Scientist: The target is a UPF0058 family protein from Halomarina, possibly just one domain of it: MRKRELVHVHALLARIRWYADDRGDLPADALDEYDALGVAPTAVYRSKQAHEEAVITLTESLASAVEDTEPTDERSPSHDDQAASAQGD

The starting binder is a nanobody: EVQLVESGGGLVQPGGSLRLSCAASGRTSDIDYMGWFRQAPGKGRELVASILLILDFTYYPDSVEGRFTISRDNAKRMVYLQMNSLRAEDTAVYYCAASTLEGDDDEYDYWGQGTQVTVSS

The predicted pose of the binder on its target:
């Protein structure tokens, strides 16, 4: 993956984190490991590997936050995996 | 190529405000990242603000945090630096820079000619 692509993915994940945090959907310390890296999407002076580590860490932190929530059954009339999915608001 | 032109520099009293502008022209569609640097006489260039154009993520070093604000007008291909609460140590030539994020380097690809900002009591 090129650095440009990594930085864009990093920015998207950081916006998703901000959105989830603003809604109160994240535990208070959910992103401590990511924040400790000190690599924001704007840190273009940091290496491609630094952004890779930030993307992986942020992804894992967000995934862990989702795993700790109960599944949401959106009102979908049928179940099963073809149409049924937990939907966020 | 990309051309960057800064404007808005000048003389201002301590505590005053100034707004710098950076106009980008040429092949600007590949630019993803822009920043403002400054260089005082006898010193190296120092980043003072940057913006990642996707989603407008911004960064400021501690020396200017809370005083400087970077923003953009995407339709006009303009990036701005609003400088408030100016101090004598903010006196420098200010440069606009841009990057396409090609390659693994931490360099900016394009630089303007600079605009002088002088904060004098």
């Amino acid at each position: 993956m090129r650095k440009r692509e990594l930085v864009h993915v990093h920015a998207l994940l950081a916006r998703i984190r901000w959105y989830a945090d603003d809604r109160g959907d994240l535990p208070a310390d959910a992103l401590d490991e990511y924040d400790a890296l000190g690599v924001a999407p704007t840190a273009v002076y940091r290496s491609k590997q630094a952004h890779e580590e930030a993307v992986i860490t942020l992804t894992e932190s967000l995934a862990s936050a989702v795993e700790d929530t109960e599944p949401t059954d959106e009102r979908s009339p049928s179940h099963d995996d073809q149409a049924a999915s937990a939907q966020g608001d | 190529e990309v051309q960057l032109v800064e404007s808005g520099g000048g003389l201002v009293q301590p505590g005053g405000s100034l707004r710098l502008s950076c106009a980008a022209s040429g092949r600007t569609s590949d630019i993803d990242y822009m920043g403002w640097f400054r260089q005082a006489p006898g010193k190296g260039r120092e980043l003072v603000a940057s913006i990642l154009l996707i989603l407008d993520f911004t960064y400021y070093p501690d020396s200017v945090e809370g005083r400087f604000t970077i923003s953009r007008d995407n339709a006009k291909r303009m990036v701005y630096l609003q400088m408030n609460s100016l101090r004598a140590e903010d006196t420098a030539v200010y440069y606009c820079a841009a990057s396409t994020l090609e390659g693994d380097d931490d360099e900016y690809d394009y630089w303007g000619q600079g605009t002088q900002v002088t904060v004098s009591s």

Numbering runs sequentially along each chain, not by an antibody scheme. What is the site like?

Colleague: The target presents helical residues K3, R4, V7, H8, A11, L12, A14, R15 and K48, with loop residues R2, A40, P41, T42, V44, Y45, R46 and S47. It mixes positive charges with small nonpolar surfaces. All structures and binding changes here are computed, and none is confirmed by measurement.

Scientist: The first mutant carries L52W and Y59E in CDR2. Binder L52 rests on target V7 and P41, and binder Y59 on target T42. Does it bind less or more avidly than the start?

Colleague: Less avidly, by prediction. No reliable pose emerges. Tryptophan may crowd the site, or glutamate may poorly replace an aromatic ring.

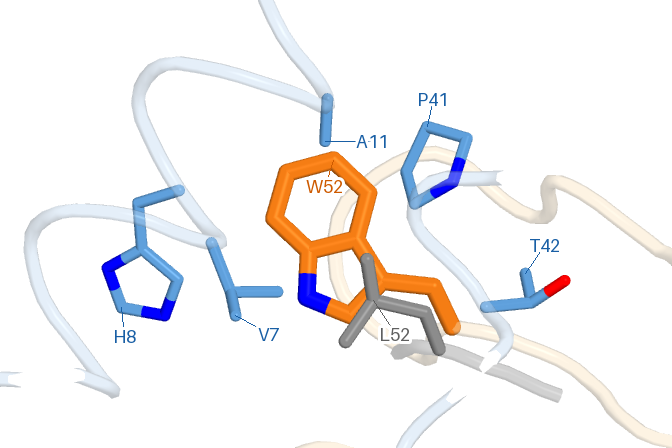
Binder L52W near target V7, H8, A11, P41 and T42, with the old side chain gray, the new one orange and target residues blue. Each close-up shows one of several predicted models, with close polar atoms joined by dashes; the text follows the consensus of the predictions, so the two can differ.

Scientist: Binder Y33 in CDR1 touches target T42 and V44 and hydrogen-bonds to the T42 backbone. Binder F57 in CDR2 covers target A11, A14 and R15. How do Y33R and F57L alter recognition?

Colleague: Predicted recognition worsens, and the pose is uncertain. Arginine may be unwelcome near so many positive charges, but either substitution could be responsible.

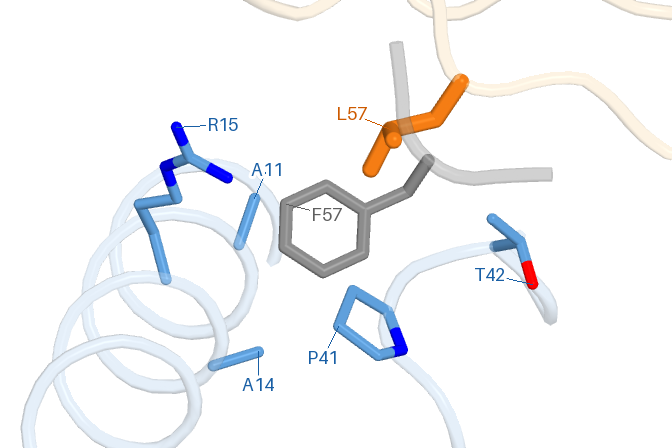
Binder F57L near target A11, A14, R15, P41 and T42.

Scientist: Binder D32 in CDR1 forms a salt bridge with target R4, beside Y33 and its T42 and V44 contacts. Where does D32M with Y33V stand relative to the start?

Colleague: Far ahead in the predictions, and it becomes the working design. M32 lies along target R4, V7 and H8, while V33 keeps only V44. Binder D30 and T100 gain backbone hydrogen bonds to R4. Trimming the tyrosine may let the surfaces settle together, though this pair cannot separate the effects.

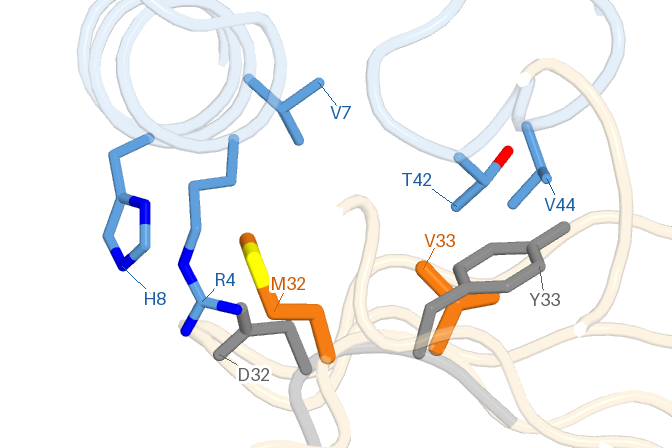
Binder D32M and Y33V near target R4, V7, H8, T42 and V44.

Scientist: In CDR2, binder L55 now touches target A11 and R15, and F57 touches those and A14. Explain what L55I with F57A does to binding.

Colleague: It greatly impairs predicted binding. I55 keeps only A11, and A57 merely grazes target T42. Losing the ring probably leaves the helix poorly covered.

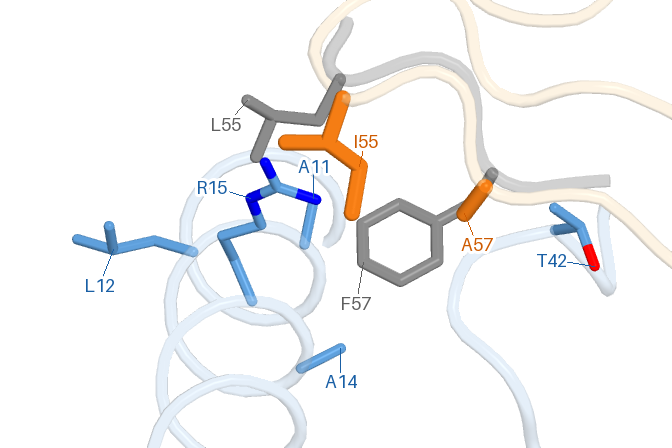
Binder L55I and F57A near target A11, L12, A14, R15 and T42.

Scientist: Take L55I again, at the A11 and R15 contact, now with S99A in CDR3, where the serine touches target V44. What's the verdict?

Colleague: Favorable: stronger predicted binding, so both substitutions enter the working design. I55 contacts A11 and makes a backbone hydrogen bond to R15, while binder F57 loses A11 and R15. A99 still meets V44, and its methyl plausibly suits valine better than a hydroxyl does. Neither earns sole credit, but F57A now looks the likelier cause of the previous loss.

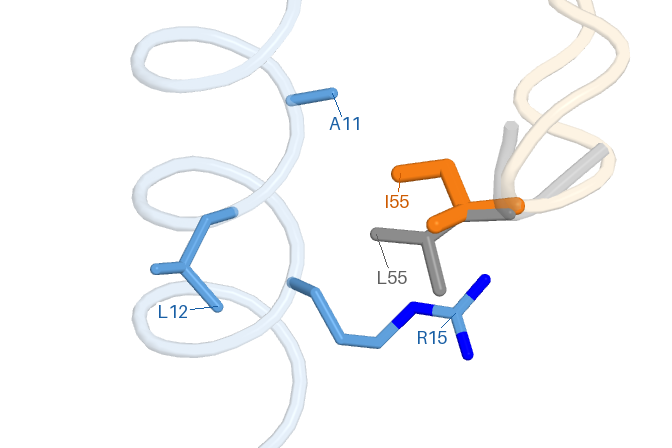
Binder L55I near target A11, L12 and R15.

Scientist: Binder D105 in CDR3 makes a backbone hydrogen bond to target K3. Does D105S bind less or more avidly?

Colleague: About equally avidly in the model, so D105 stays. Serine keeps the bond, which presumably needs no acidic side chain.

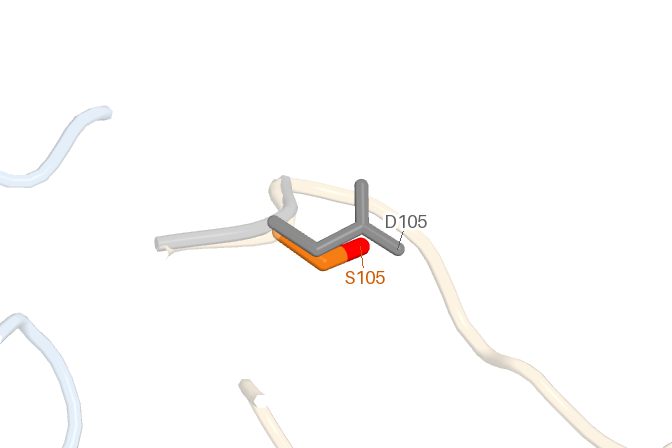
Binder D105S, with no target residue close enough to be drawn.

Scientist: Binder A99 sits against target V44. How does A99L alter recognition?

Colleague: Predicted recognition worsens sharply, with no dependable pose. Serine and alanine both fit here, so leucine is probably too large.

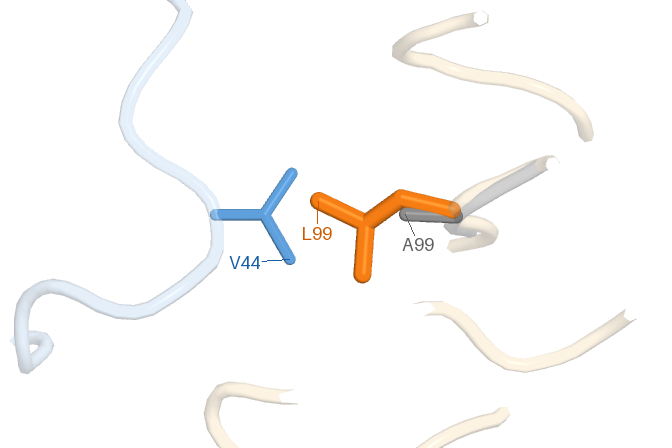
Binder A99L near target V44, with the mutant laid onto the earlier design's pose.

Scientist: Binder F57 now lies on target A14, P41 and T42. Where does F57G stand against the working design?

Colleague: Far behind, as computed. Glycine hardly reaches T42. Binder F37 and Y108 also lose target Y45, and a new salt bridge from binder E102 to target R2 does not compensate. Position 57 seems to need enough side chain to fill the space between helix and loop.

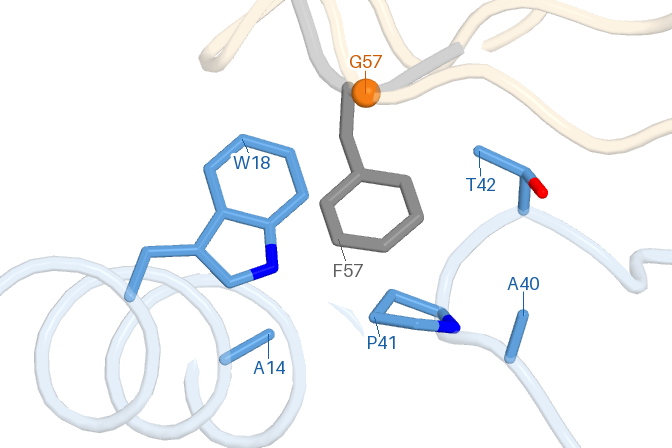
Binder F57G near target A14, W18, A40, P41 and T42.

Scientist: Binder V33 touches target V44, and binder L101 in CDR3 touches V7 and V44. What do V33M and L101M do to binding?

Colleague: They severely impair predicted binding and leave no trustworthy pose. Longer, flexible methionines may fit around V44 less well than branched side chains, but the blame cannot be divided.

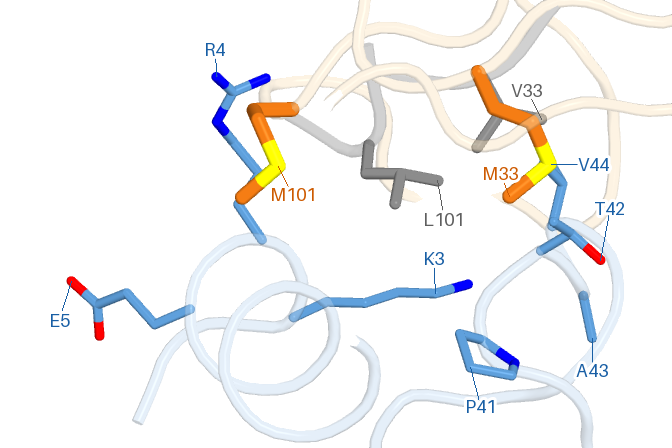
Binder L101M and V33M near target K3, R4, P41, T42 and V44, with the mutant laid onto the earlier design's pose.

Scientist: Binder M32 spans target R4, V7 and H8, and F57 covers A14, P41 and T42. What's the verdict on M32D with F57V?

Colleague: Indifferent: no real predicted change, and the working design stands. D32 restores the R4 salt bridge and hydrogen-bonds to H8, while binder D30 and T100 lose their bonds to R4. V57 contacts target A11 and P41, so a branched nonpolar residue may supply enough bulk without a ring.

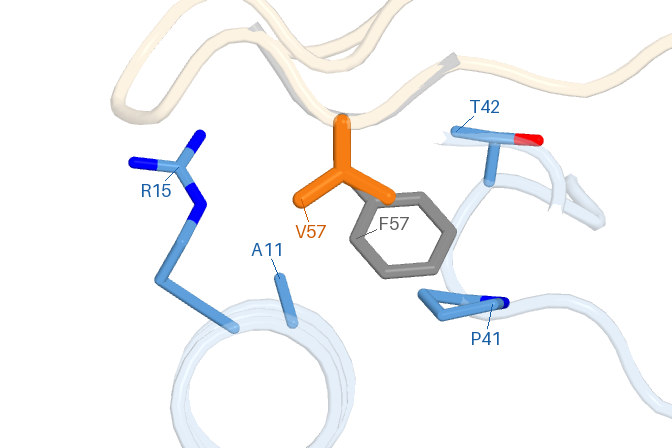
Binder F57V near target A11, R15, P41 and T42, with the old binder laid onto the new pose.

Scientist: Binder V33 meets target V44, while I55 contacts target A11 and bonds to R15. Does V33F with I55V bind less or more avidly?

Colleague: Less avidly, the model suggests. F33 reaches target V7, P41, T42 and V44, yet binder A99 and L101 lose V44, and V55 lacks the R15 bond. The ring may displace its neighbours, so a residue that touches more need not improve the interface. I55V could also contribute.

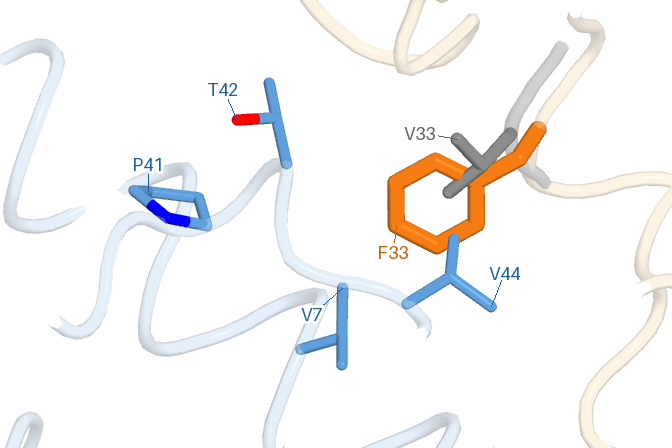
Binder V33F near target V7, P41, T42 and V44.

Scientist: How does M32D alone alter recognition, given methionine's contacts with target R4, V7 and H8?

Colleague: Predicted recognition is essentially unchanged, so M32 stays. Aspartate trades the V7 and H8 contacts for the R4 salt bridge, apparently an even exchange. That points to Y33V as the likelier source of the earlier large gain, although the surrounding sequence has since changed.

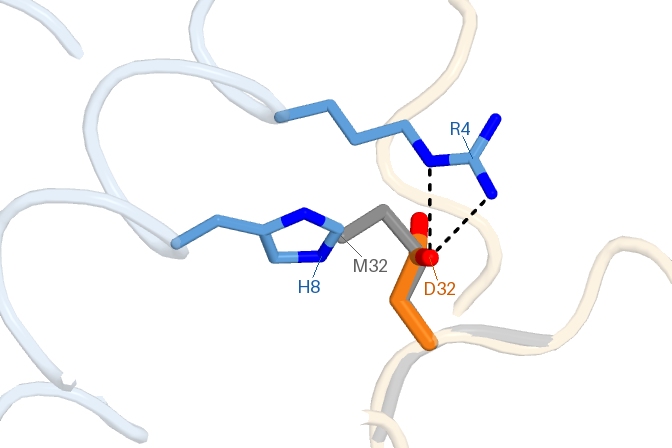
Binder M32D near target R4 and H8, with the old binder laid onto the new pose.

Scientist: Binder L52 rests on target V7, and F57 on A14, P41 and T42. Where does L52W with F57L stand?

Colleague: Far behind the working design in the predictions, without a convincing pose. Both mutants containing W52 lack one, which suggests crowding near V7, though neither isolates the tryptophan.

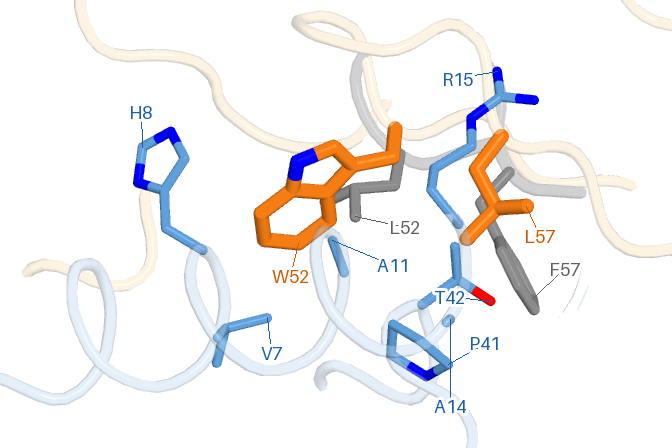
Binder L52W and F57L near target V7, H8, A11, A14, R15, P41 and T42.

Scientist: Now F57L, at that same patch, comes with D106L. Binder D106 in CDR3 forms a salt bridge with target K3 and touches Y45. What does the pair do?

Colleague: It impairs predicted binding. L57 touches target W18, P41 and T42. L106 meets Y45 and S47 but cannot pair with K3, and binder D104 loses K3 too. The missing charge is a plausible cause, but every mutant containing F57L also falls behind.

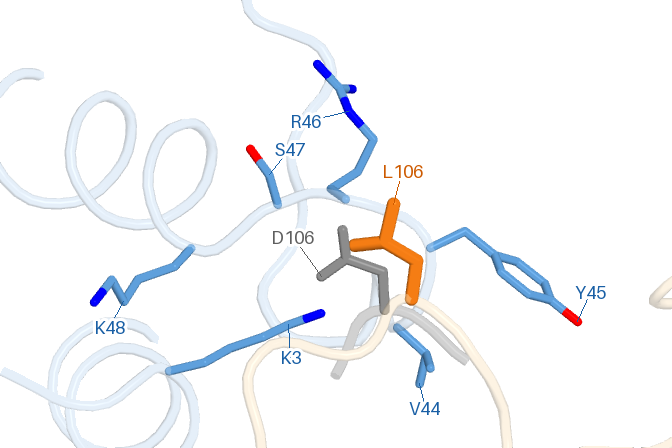
Binder D106L near target K3, V44, Y45, R46, S47 and K48.

Scientist: Binder I54 in CDR2 leans on target H8. What's the verdict on I54T?

Colleague: Favorable: binding is predicted to strengthen, and T54 joins the working design. Threonine keeps the contact and adds a hydrogen bond to H8, probably suiting the polar ring better while retaining a branched shape. Binder L52 also gains H8 and F57 regains A11, while M32 lets go of V7 and H8.

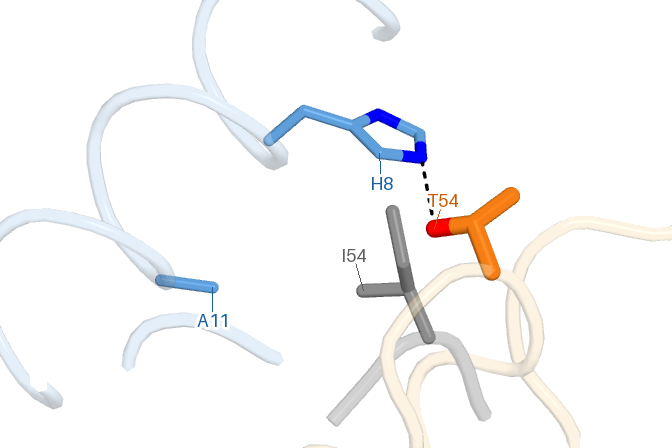
Binder I54T near target H8 and A11.

Scientist: Binder G103 in CDR3 has no persistent target contact. Does G103T bind less or more avidly?

Colleague: About equally avidly, by prediction, so glycine stays. Threonine finds no lasting partner either, which probably explains the indifference.

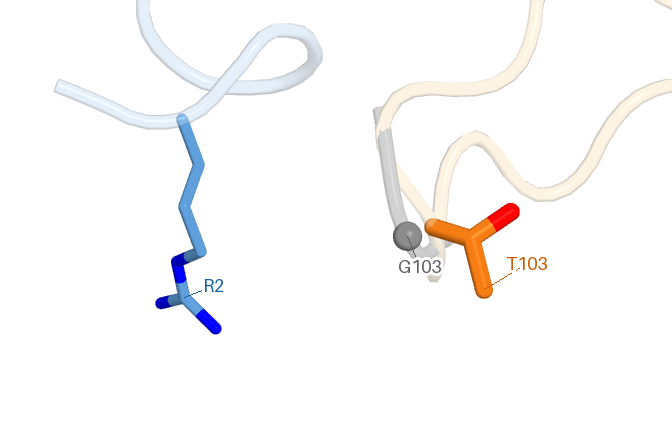
Binder G103T near target R2.

Scientist: Which design is best overall?

Colleague: The one carrying D32M, Y33V, I54T, L55I and S99A. It is predicted to bind far better than the start, with a confidently modelled interface: EVQLVESGGGLVQPGGSLRLSCAASGRTSDIMVMGWFRQAPGKGRELVASILLTIDFTYYPDSVEGRFTISRDNAKRMVYLQMNSLRAEDTAVYYCAAATLEGDDDEYDYWGQGTQVTVSS

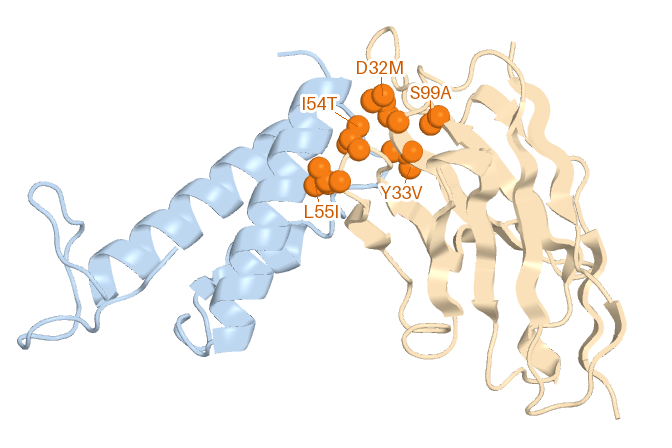
The whole final complex, with the target pale blue, the binder pale orange and the side chains that differ from the start as orange spheres.

Scientist: What does this target want from a binder?

Colleague: The predictions favor compact nonpolar residues around target V44: valine at binder position 33 and alanine at 99, alongside L101 and Y108. Along the helix, they favor leucine at 52 against V7, threonine at 54 to hydrogen-bond with H8, and isoleucine at 55 by A11 and R15. Position 57 appears to need nonpolar bulk between helix and loop, with phenylalanine retained and valine apparently tolerated.

In the final model, binder E102, D104 and D106 pair with target R4, K48 and K3 respectively, so those acids look worth keeping, though none is tested alone. Position 32 accepts methionine or aspartate, and the substitutions at 103 and 105 matter little. The predictions argue against leucine at 99 and glycine or alanine at 57. Less certainly, because the evidence comes from paired substitutions, they discourage large residues at 33, tryptophan at 52, leucine at 57 and removing the charge at 106.